# Designing a minibinder for mimivirus R830

The target is the BTB domain of putative BTB/POZ domain-containing protein R830 from Acanthamoeba polyphaga mimivirus.

Target sequence: SDLELILVDKTNSLSINVHKVILYSAIPYFTTMFDNFKEKDCPSIKMEVIDVVVVSDIIKSFYGIETNNDP

Starting binder sequence: SSEAAQILELIFAFVYAAAKIQENLDSFSKEEQKELAEVILRIYENATKEVKKMRKNKEILEAFEDITEKELEDFISYIKKRAKKAKKLLKKLS

The two are predicted to dock like this:
Amino acid sequence: SDLELILVDKTNSLSINVHKVILYSAIPYFTTMFDNFKEKDCPSIKMEVIDVVVVSDIIKSFYGIETNNDP
Amino acid sequence: SSEAAQILELIFAFVYAAAKIQENLDSFSKEEQKELAEVILRIYENATKEVKKMRKNKEILEAFEDITEKELEDFISYIKKRAKKAKKLLKKLS
């Protein structure tokens, strides 16, 4: 992984390490979750979500995440 | 509900991103190709699970005016076709 994705809801935040190429390819398909992506080479990206726990569980499953560094 | 809409948008975004990367996988190193193929397959598998949960929940389907049950079925079929190809690629990379 080479990018920190910071998930934020009204009360919580959580950070997930993700692959930059996958997340950047997905960004154009979001309409409401990403506020301002102006730079290609940001070390982290903030994503506003309704429920950090639900969204993080989904993204973690997509990623396998913490991936090659997991056992 | 607005939670369900956000989850579906997340699923669409990651599936389409995975498909785009899959089509351009040759542009990455062999080690990256294997790692990306594994992630792509996880995206496809888990997106399918989430879409199937939504398809089973008629209250959610009835709340969505933009998405029908058939459209979700077509999306699952699309994912399965992409996953089959990605599995072949991963096998060759192994």
């Amino acid at each position: 992984s080479d990018l920190e994705l910071i998930l934020v809801d009204k009360t919580n935040s959580l950070s997930i390490n993700v692959h930059k190429v996958i997340l950047y390819s997905a960004i154009p398909y979001f309409t409401t979750m990403f506020d301002n992506f102006k730079e290609k080479d940001c070390p982290s990206i903030k994503m506003e979500v309704i429920d950090v726990v639900v969204v993080s569980d989904i993204i973690k499953s997509f990623y396998g995440i913490e991936t090659n560094n997991d056992p | 509900s607005s939670e369900a809409a956000q989850i579906l948008e997340l699923i669409f975004a990651f599936v389409y991103a995975a498909a785009k990367i899959q089509e351009n996988l040759d542009s990455f190193s062999k080690e990256e190709q294997k790692e990306l193929a594994e992630v792509i397959l996880r995206i496809y598998e888990n997106a399918t699970k989430e879409v199937k949960k939504m398809r089973k929940n008629k209250e959610i389907l009835e709340a969505f005016e933009d998405i029908t049950e058939k459209e979700l079925e077509d999306f699952i079929s699309y994912i399965k076709k992409r996953a089959k190809k990605a599995k072949k690629l991963l096998k060759k990379l192994s």

All structures and binding effects described here are computed predictions, not laboratory measurements.

## Candidate 1

Q: In the binder's first helix, E3 lies near the target's similarly charged D51, while E9 touches target F30 and hydrogen-bonds to T31. What follows from E to S at position 3 with E to K at position 9?

A: Predicted binding is weaker, so the starting design remains the parent sequence, meaning the best so far. S3 meets target I50, but K9 only grazes F30. Losing the T31 bonds may outweigh any relief from charge repulsion.

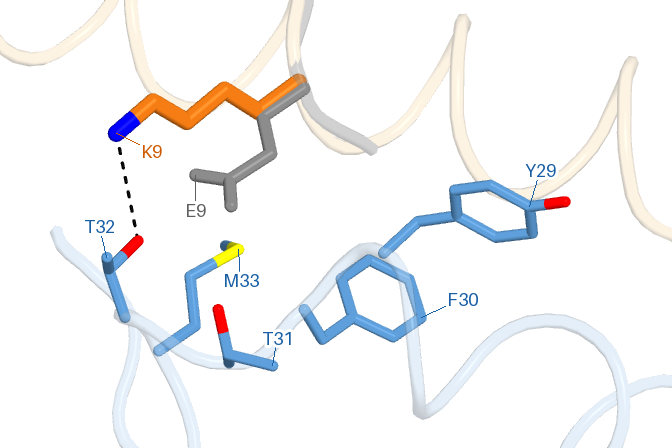
E to K at position 9 near target F30 and T31, with the old side chain gray, the new one orange and target residues blue. In every panel, a dashed line is a polar contact in that particular model; the discussion ignores those that don't recur across predictions.

## Candidate 2

Q: What does E to D at position 9 do to that link with target F30 and T31?

A: The modelled interaction gets weaker. D9 merely brushes target Y29, F30 and M33. Aspartate keeps the charge but is probably too short to bond with T31.

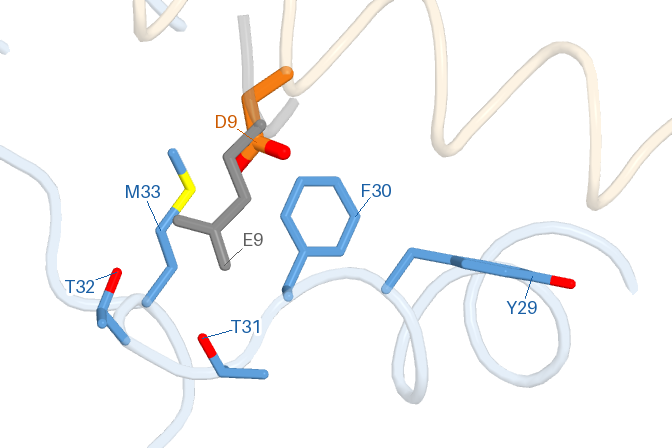
E to D at position 9, beside target F30, T31 and M33.

## Candidate 3

Q: Binder A13, in the first helix, rests against target F30. What happens with A to G at position 13?

A: Predicted binding is stronger, and this becomes the parent sequence. G13 makes little contact, but binder E9 gains a hydrogen bond to target T32, and binder E3 meets target I50. Removing the methyl group may let the helix settle more favorably.

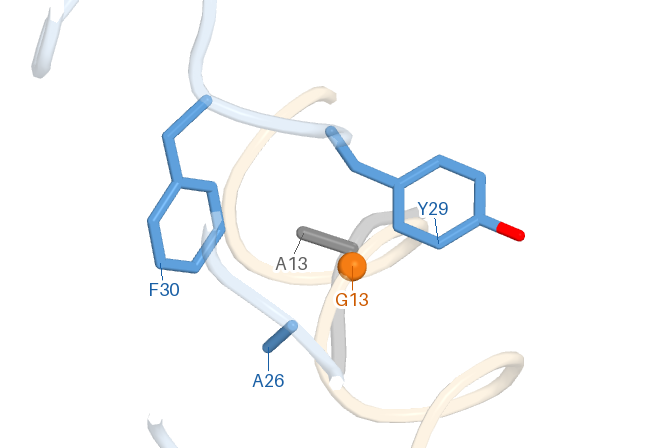
A to G at position 13, with target A26, Y29 and F30.

## Candidate 4

Q: I43, in the binder's second helix, contacts target F62. How does I to L at position 43 fare?

A: The modelled interaction gets much weaker. L43 still meets F62, but binder E35 and L36 no longer lie against target H19. Leucine's different branching may shift the helix, though the contacts hardly explain so large a drop.

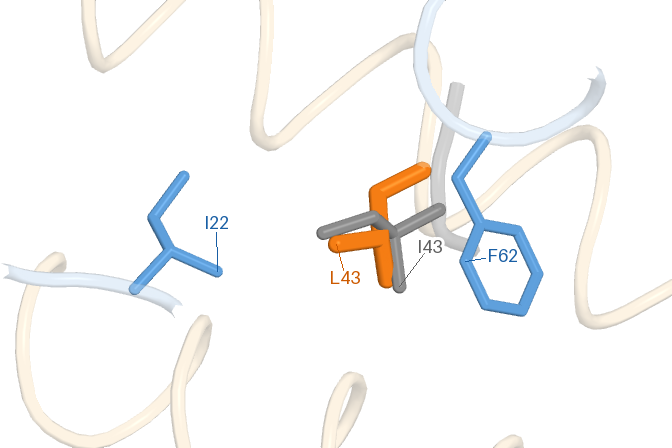
I to L at position 43, near target I22 and F62.

## Candidate 5

Q: Binder L10 touches target F30, M33, V55, I58 and I59, while binder E50, in the second helix, touches I58. What comes of L to V at position 10 with E to W at position 50?

A: The pair gives stronger predicted binding and is carried forward. V10 retains M33, I58 and I59. W50 spreads across target D57, I58 and P71 and hydrogen-bonds to S61, while binder K49 also reaches P71. The broad indole ring plausibly helps, but neither mutation is tested alone.

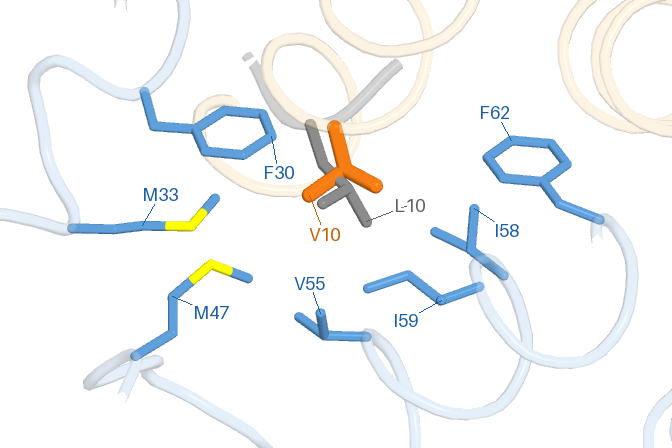
L to V at position 10, among target F30, M33, V55, I58 and I59.

## Candidate 6

Q: Binder E9 now bonds with target T31 and T32, and binder I43 touches target F62. What about E to K at position 9 with I to G at position 43?

A: Predicted binding is far weaker, and no reliable bound arrangement emerges. Lysine cannot accept glutamate's hydrogen bonds, and glycine removes a hydrophobic side chain, so both may contribute.

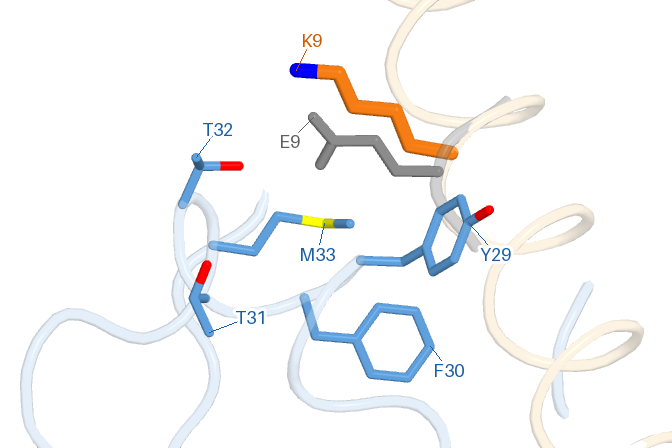
E to K at position 9, facing target F30, T31 and T32.

## Candidate 7

Q: Binder F14, in the first helix, sits among target I22, F30, I59 and F62. What is the effect of F to Y at position 14?

A: The modelled interaction is essentially unchanged, and the parent sequence stays. Y14 touches the same residues, suggesting that this hydrophobic site accommodates a hydroxyl without rewarding it.

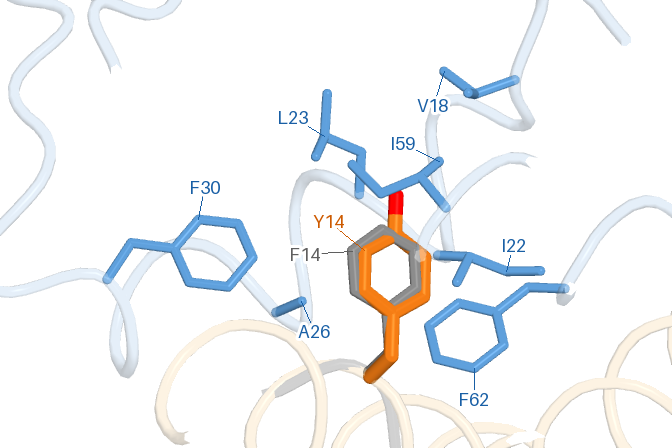
F to Y at position 14, amid target I22, F30, I59 and F62.

## Candidate 8

Q: Binder E3 neighbors target D51, binder V10 contacts target M33, I58 and I59, and binder G13 skims target A26, Y29 and F30. What results from E to V at position 3, V to H at position 10 and G to V at position 13?

A: The modelled interaction gets much weaker, leaving the binder's placement uncertain. Polar histidine may suit its hydrophobic surroundings poorly, and valine may crowd position 13, but the effects cannot be separated.

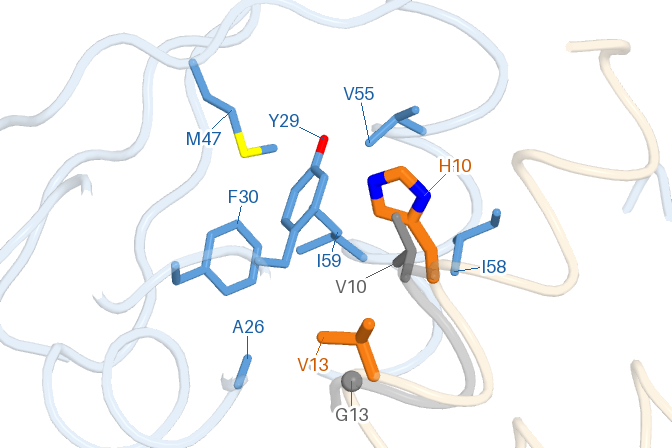
V to H at position 10 and G to V at position 13, with target A26, F30, I58 and I59.

## Candidate 9

Q: Binder I21, in the first helix, meets target V21 and I22. Binder W50 covers target D57, I58 and P71 and bonds to S61. How do I to Y at position 21 and W to Y at position 50 perform together?

A: Predicted binding is weaker. Y21 keeps only target V21, and Y50 only I58. Although binder K20 gains a hydrogen bond to target S25, the losses at either position could outweigh it.

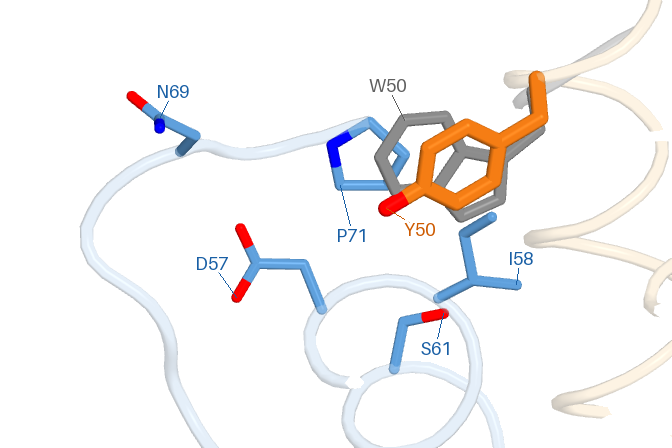
W to Y at position 50, near target D57, I58, S61 and P71.

## Candidate 10

Q: What does I to V at position 21 do to the binder's contact with target V21 and I22?

A: Predicted binding holds about level, and the mutation is not kept. Valine reaches the same target residues, although binder L36 loses I22. A smaller branched side chain appears sufficient.

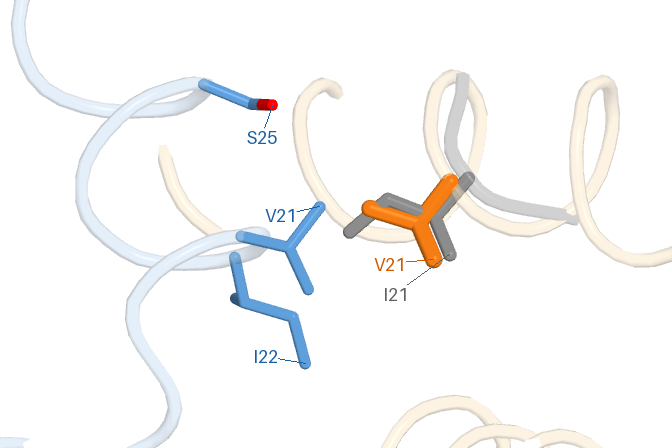
I to V at position 21, beside target V21, I22 and S25.

## Candidate 11

Q: Binder R42, in the second helix, lies along target S61, F62 and Y63. What happens with R to Y at position 42?

A: The modelled interaction gets weaker. Y42 makes only glancing contact with S61 and F62. Arginine's long, flexible chain probably follows this surface better than a rigid ring.

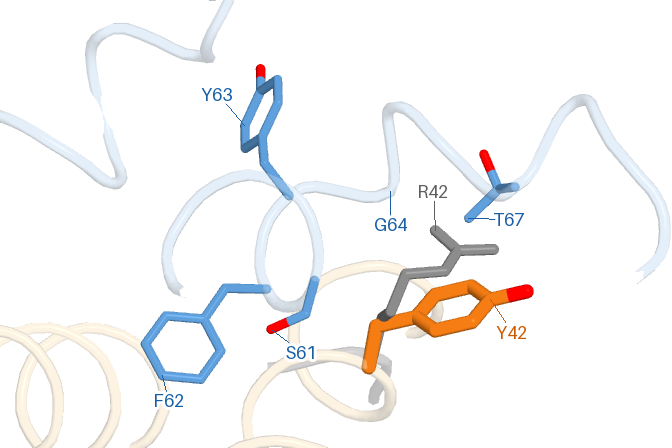
R to Y at position 42, alongside target S61, F62 and Y63.

## Candidate 12

Q: Binder L36, in the second helix, contacts target H19 and I22. How does L to H at position 36 compare?

A: Weaker predicted binding results. H36 leaves those partners and just brushes target V21, while the distant binder E9 loses some contact with target T32. A polar ring seems a poor substitute for leucine against hydrophobic I22.

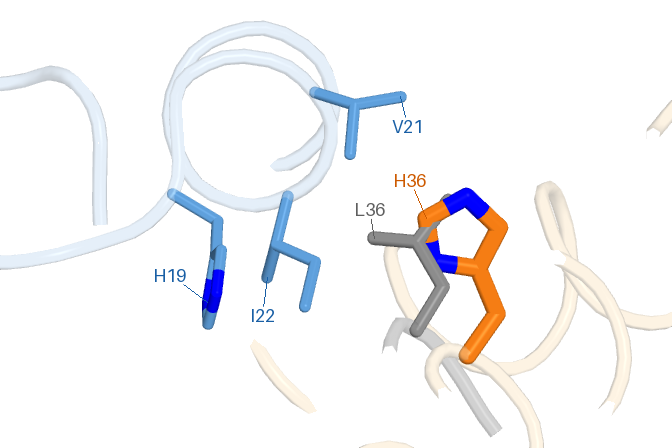
L to H at position 36, with target H19, V21 and I22.

## Candidate 13

Q: Binder A17, in the first helix, nestles against target I22, S25 and A26. Binder E35, in the second, hydrogen-bonds to target H19 and the S1 backbone. What follows from A to N at position 17 with E to R at position 35?

A: Predicted binding is much weaker, with no dependable model of the complex. Asparagine may be too bulky for alanine's space, or reversing the charge at position 35 may disrupt its bonds.

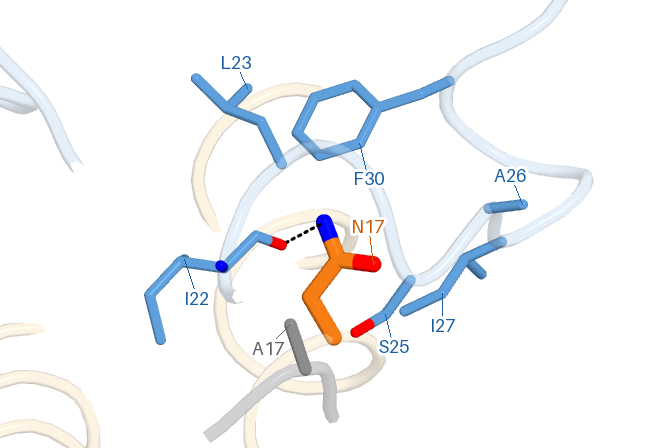
A to N at position 17, near target I22, S25 and A26.

## Candidate 14

Q: What does E to N at position 9 mean for the binder's hydrogen bonds to target T31 and T32?

A: The modelled interaction gets weaker. N9 loses those bonds and lightly touches target Y29 and F30. Since lysine and aspartate also miss T31, the site seems to need both glutamate's reach and its hydrogen-bond acceptors.

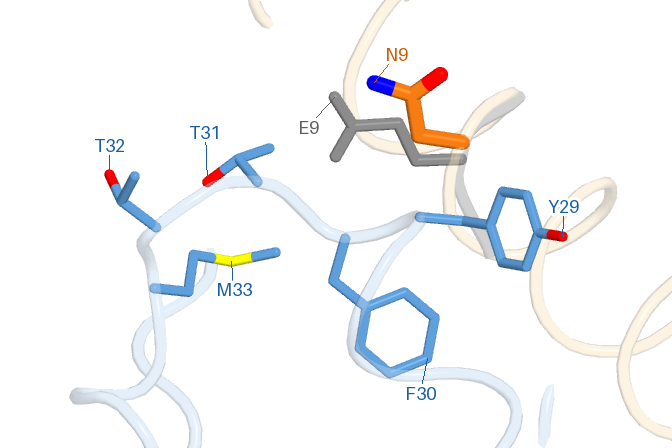
E to N at position 9, beside target Y29, F30, T31 and T32.

## Candidate 15

Q: Binder V39, in the second helix, touches target I22 and Y63. What is the result of V to F at position 39?

A: Predicted binding is far weaker. F39 keeps those partners, but binder E35 loses target H19, and binder loop residue F28 loses target V21. The large ring probably wedges the neighboring surfaces apart.

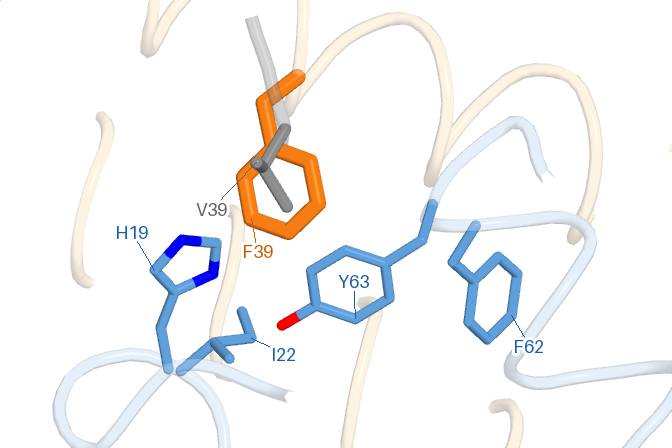
V to F at position 39, among target H19, I22, F62 and Y63.

## Candidate 16

Q: Binder F14 contacts target I22, F30, I59 and F62, and binder E35 bonds to target H19 and S1. What comes of F to I at position 14 with E to D at position 35?

A: The modelled interaction gets much weaker, and the binder cannot be placed with confidence. Isoleucine may underfill the ring's space, though this pair alone cannot show which mutation is responsible.

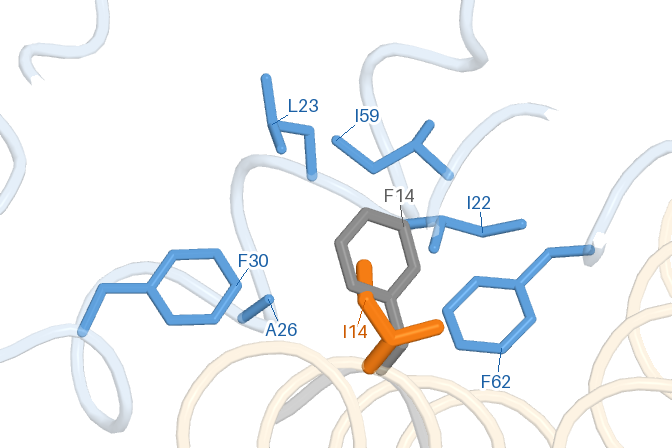
F to I at position 14, with target I22, F30, I59 and F62.

## Candidate 17

Q: Binder R42 runs along target S61, F62 and Y63, while binder W50 engages target D57, I58, S61 and P71. What about R to N at position 42 with W to Y at position 50?

A: Predicted binding is weaker. N42 retains only F62, Y50 again only I58, and binder K49 loses P71. Both replacements are smaller, and their reduced coverage likely matters.

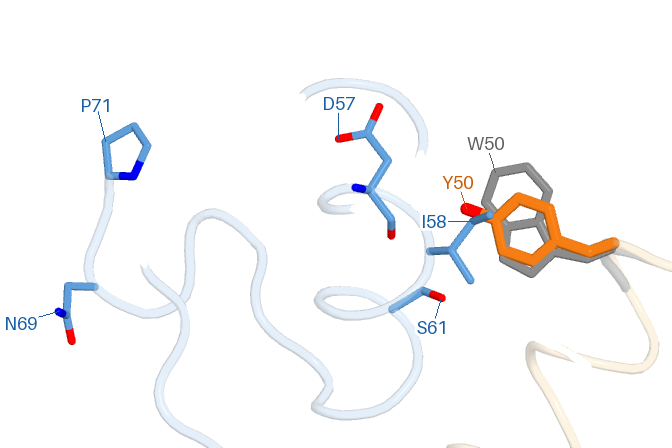
W to Y at position 50, facing target D57, I58, S61 and P71.

## Candidate 18

Q: In the binder, first-helix I7 touches target V54 and I58, F14 meets target I22, F30, I59 and F62, and E35 bonds to target H19 and S1. How do I to A at position 7, F to Y at position 14 and E to D at position 35 fare together?

A: The modelled interaction gets stronger, and all three are kept. A7 makes little contact, Y14 adds target A26, and D35 still bonds to H19. Binder Q6 gains hydrogen bonds to target T32, and binder V10 reaches target F30. A smaller residue at position 7 may let the helix reseat, but no single mutation can be credited, and Y14 alone is neutral. Aspartate's acceptability here points toward isoleucine as the problem in candidate 16.

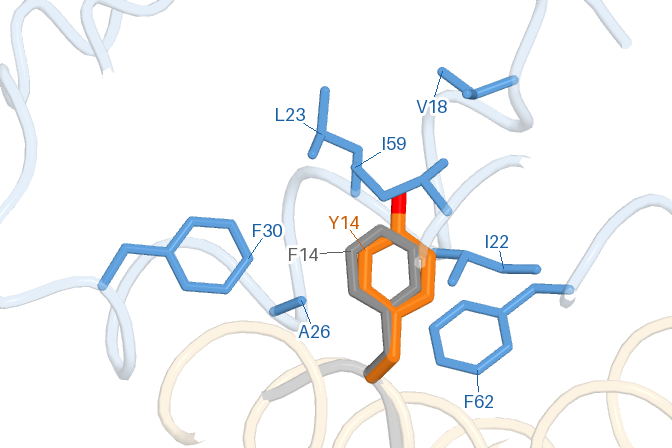
F to Y at position 14, surrounded by target I22, A26, F30, I59 and F62.

## What the predictions favor

Candidate 18 is the best design overall, combining the mutations of candidates 3, 5 and 18. Its predicted binding is far stronger than the starting design's, and its interface is modelled with confidence.

Final binder sequence: SSEAAQALEVIFGYVYAAAKIQENLDSFSKEEQKDLAEVILRIYENATKWVKKMRKNKEILEAFEDITEKELEDFISYIKKRAKKAKKLLKKLS

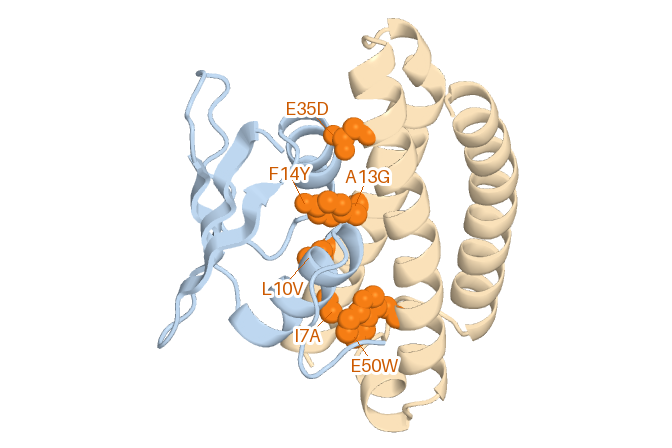
The final complex, with the target pale blue, the binder pale orange and side chains that differ from the start as orange spheres.

The predictions favor closely fitted hydrophobic side chains against target I22, F30, I58, I59 and F62. On the binder, that means F or Y at position 14, I or V at 21, and L36, V39 and I43. Small residues suit the first helix: G13 helps by itself, while A7, V10 and A17 have less direct support.

Around this center, the models favor binder E9 and Q6 bonding to the target's T31–T32 loop, an acidic residue at binder position 35 for target H19, and a long R42 along target F62 and Y63. Binder W50 appears well suited to target I58, S61 and P71, though it is never varied alone.

The predictions argue against shortening E9 or reversing its charge, placing rings at binder positions 36, 39 or 42, and even exchanging I43 for leucine.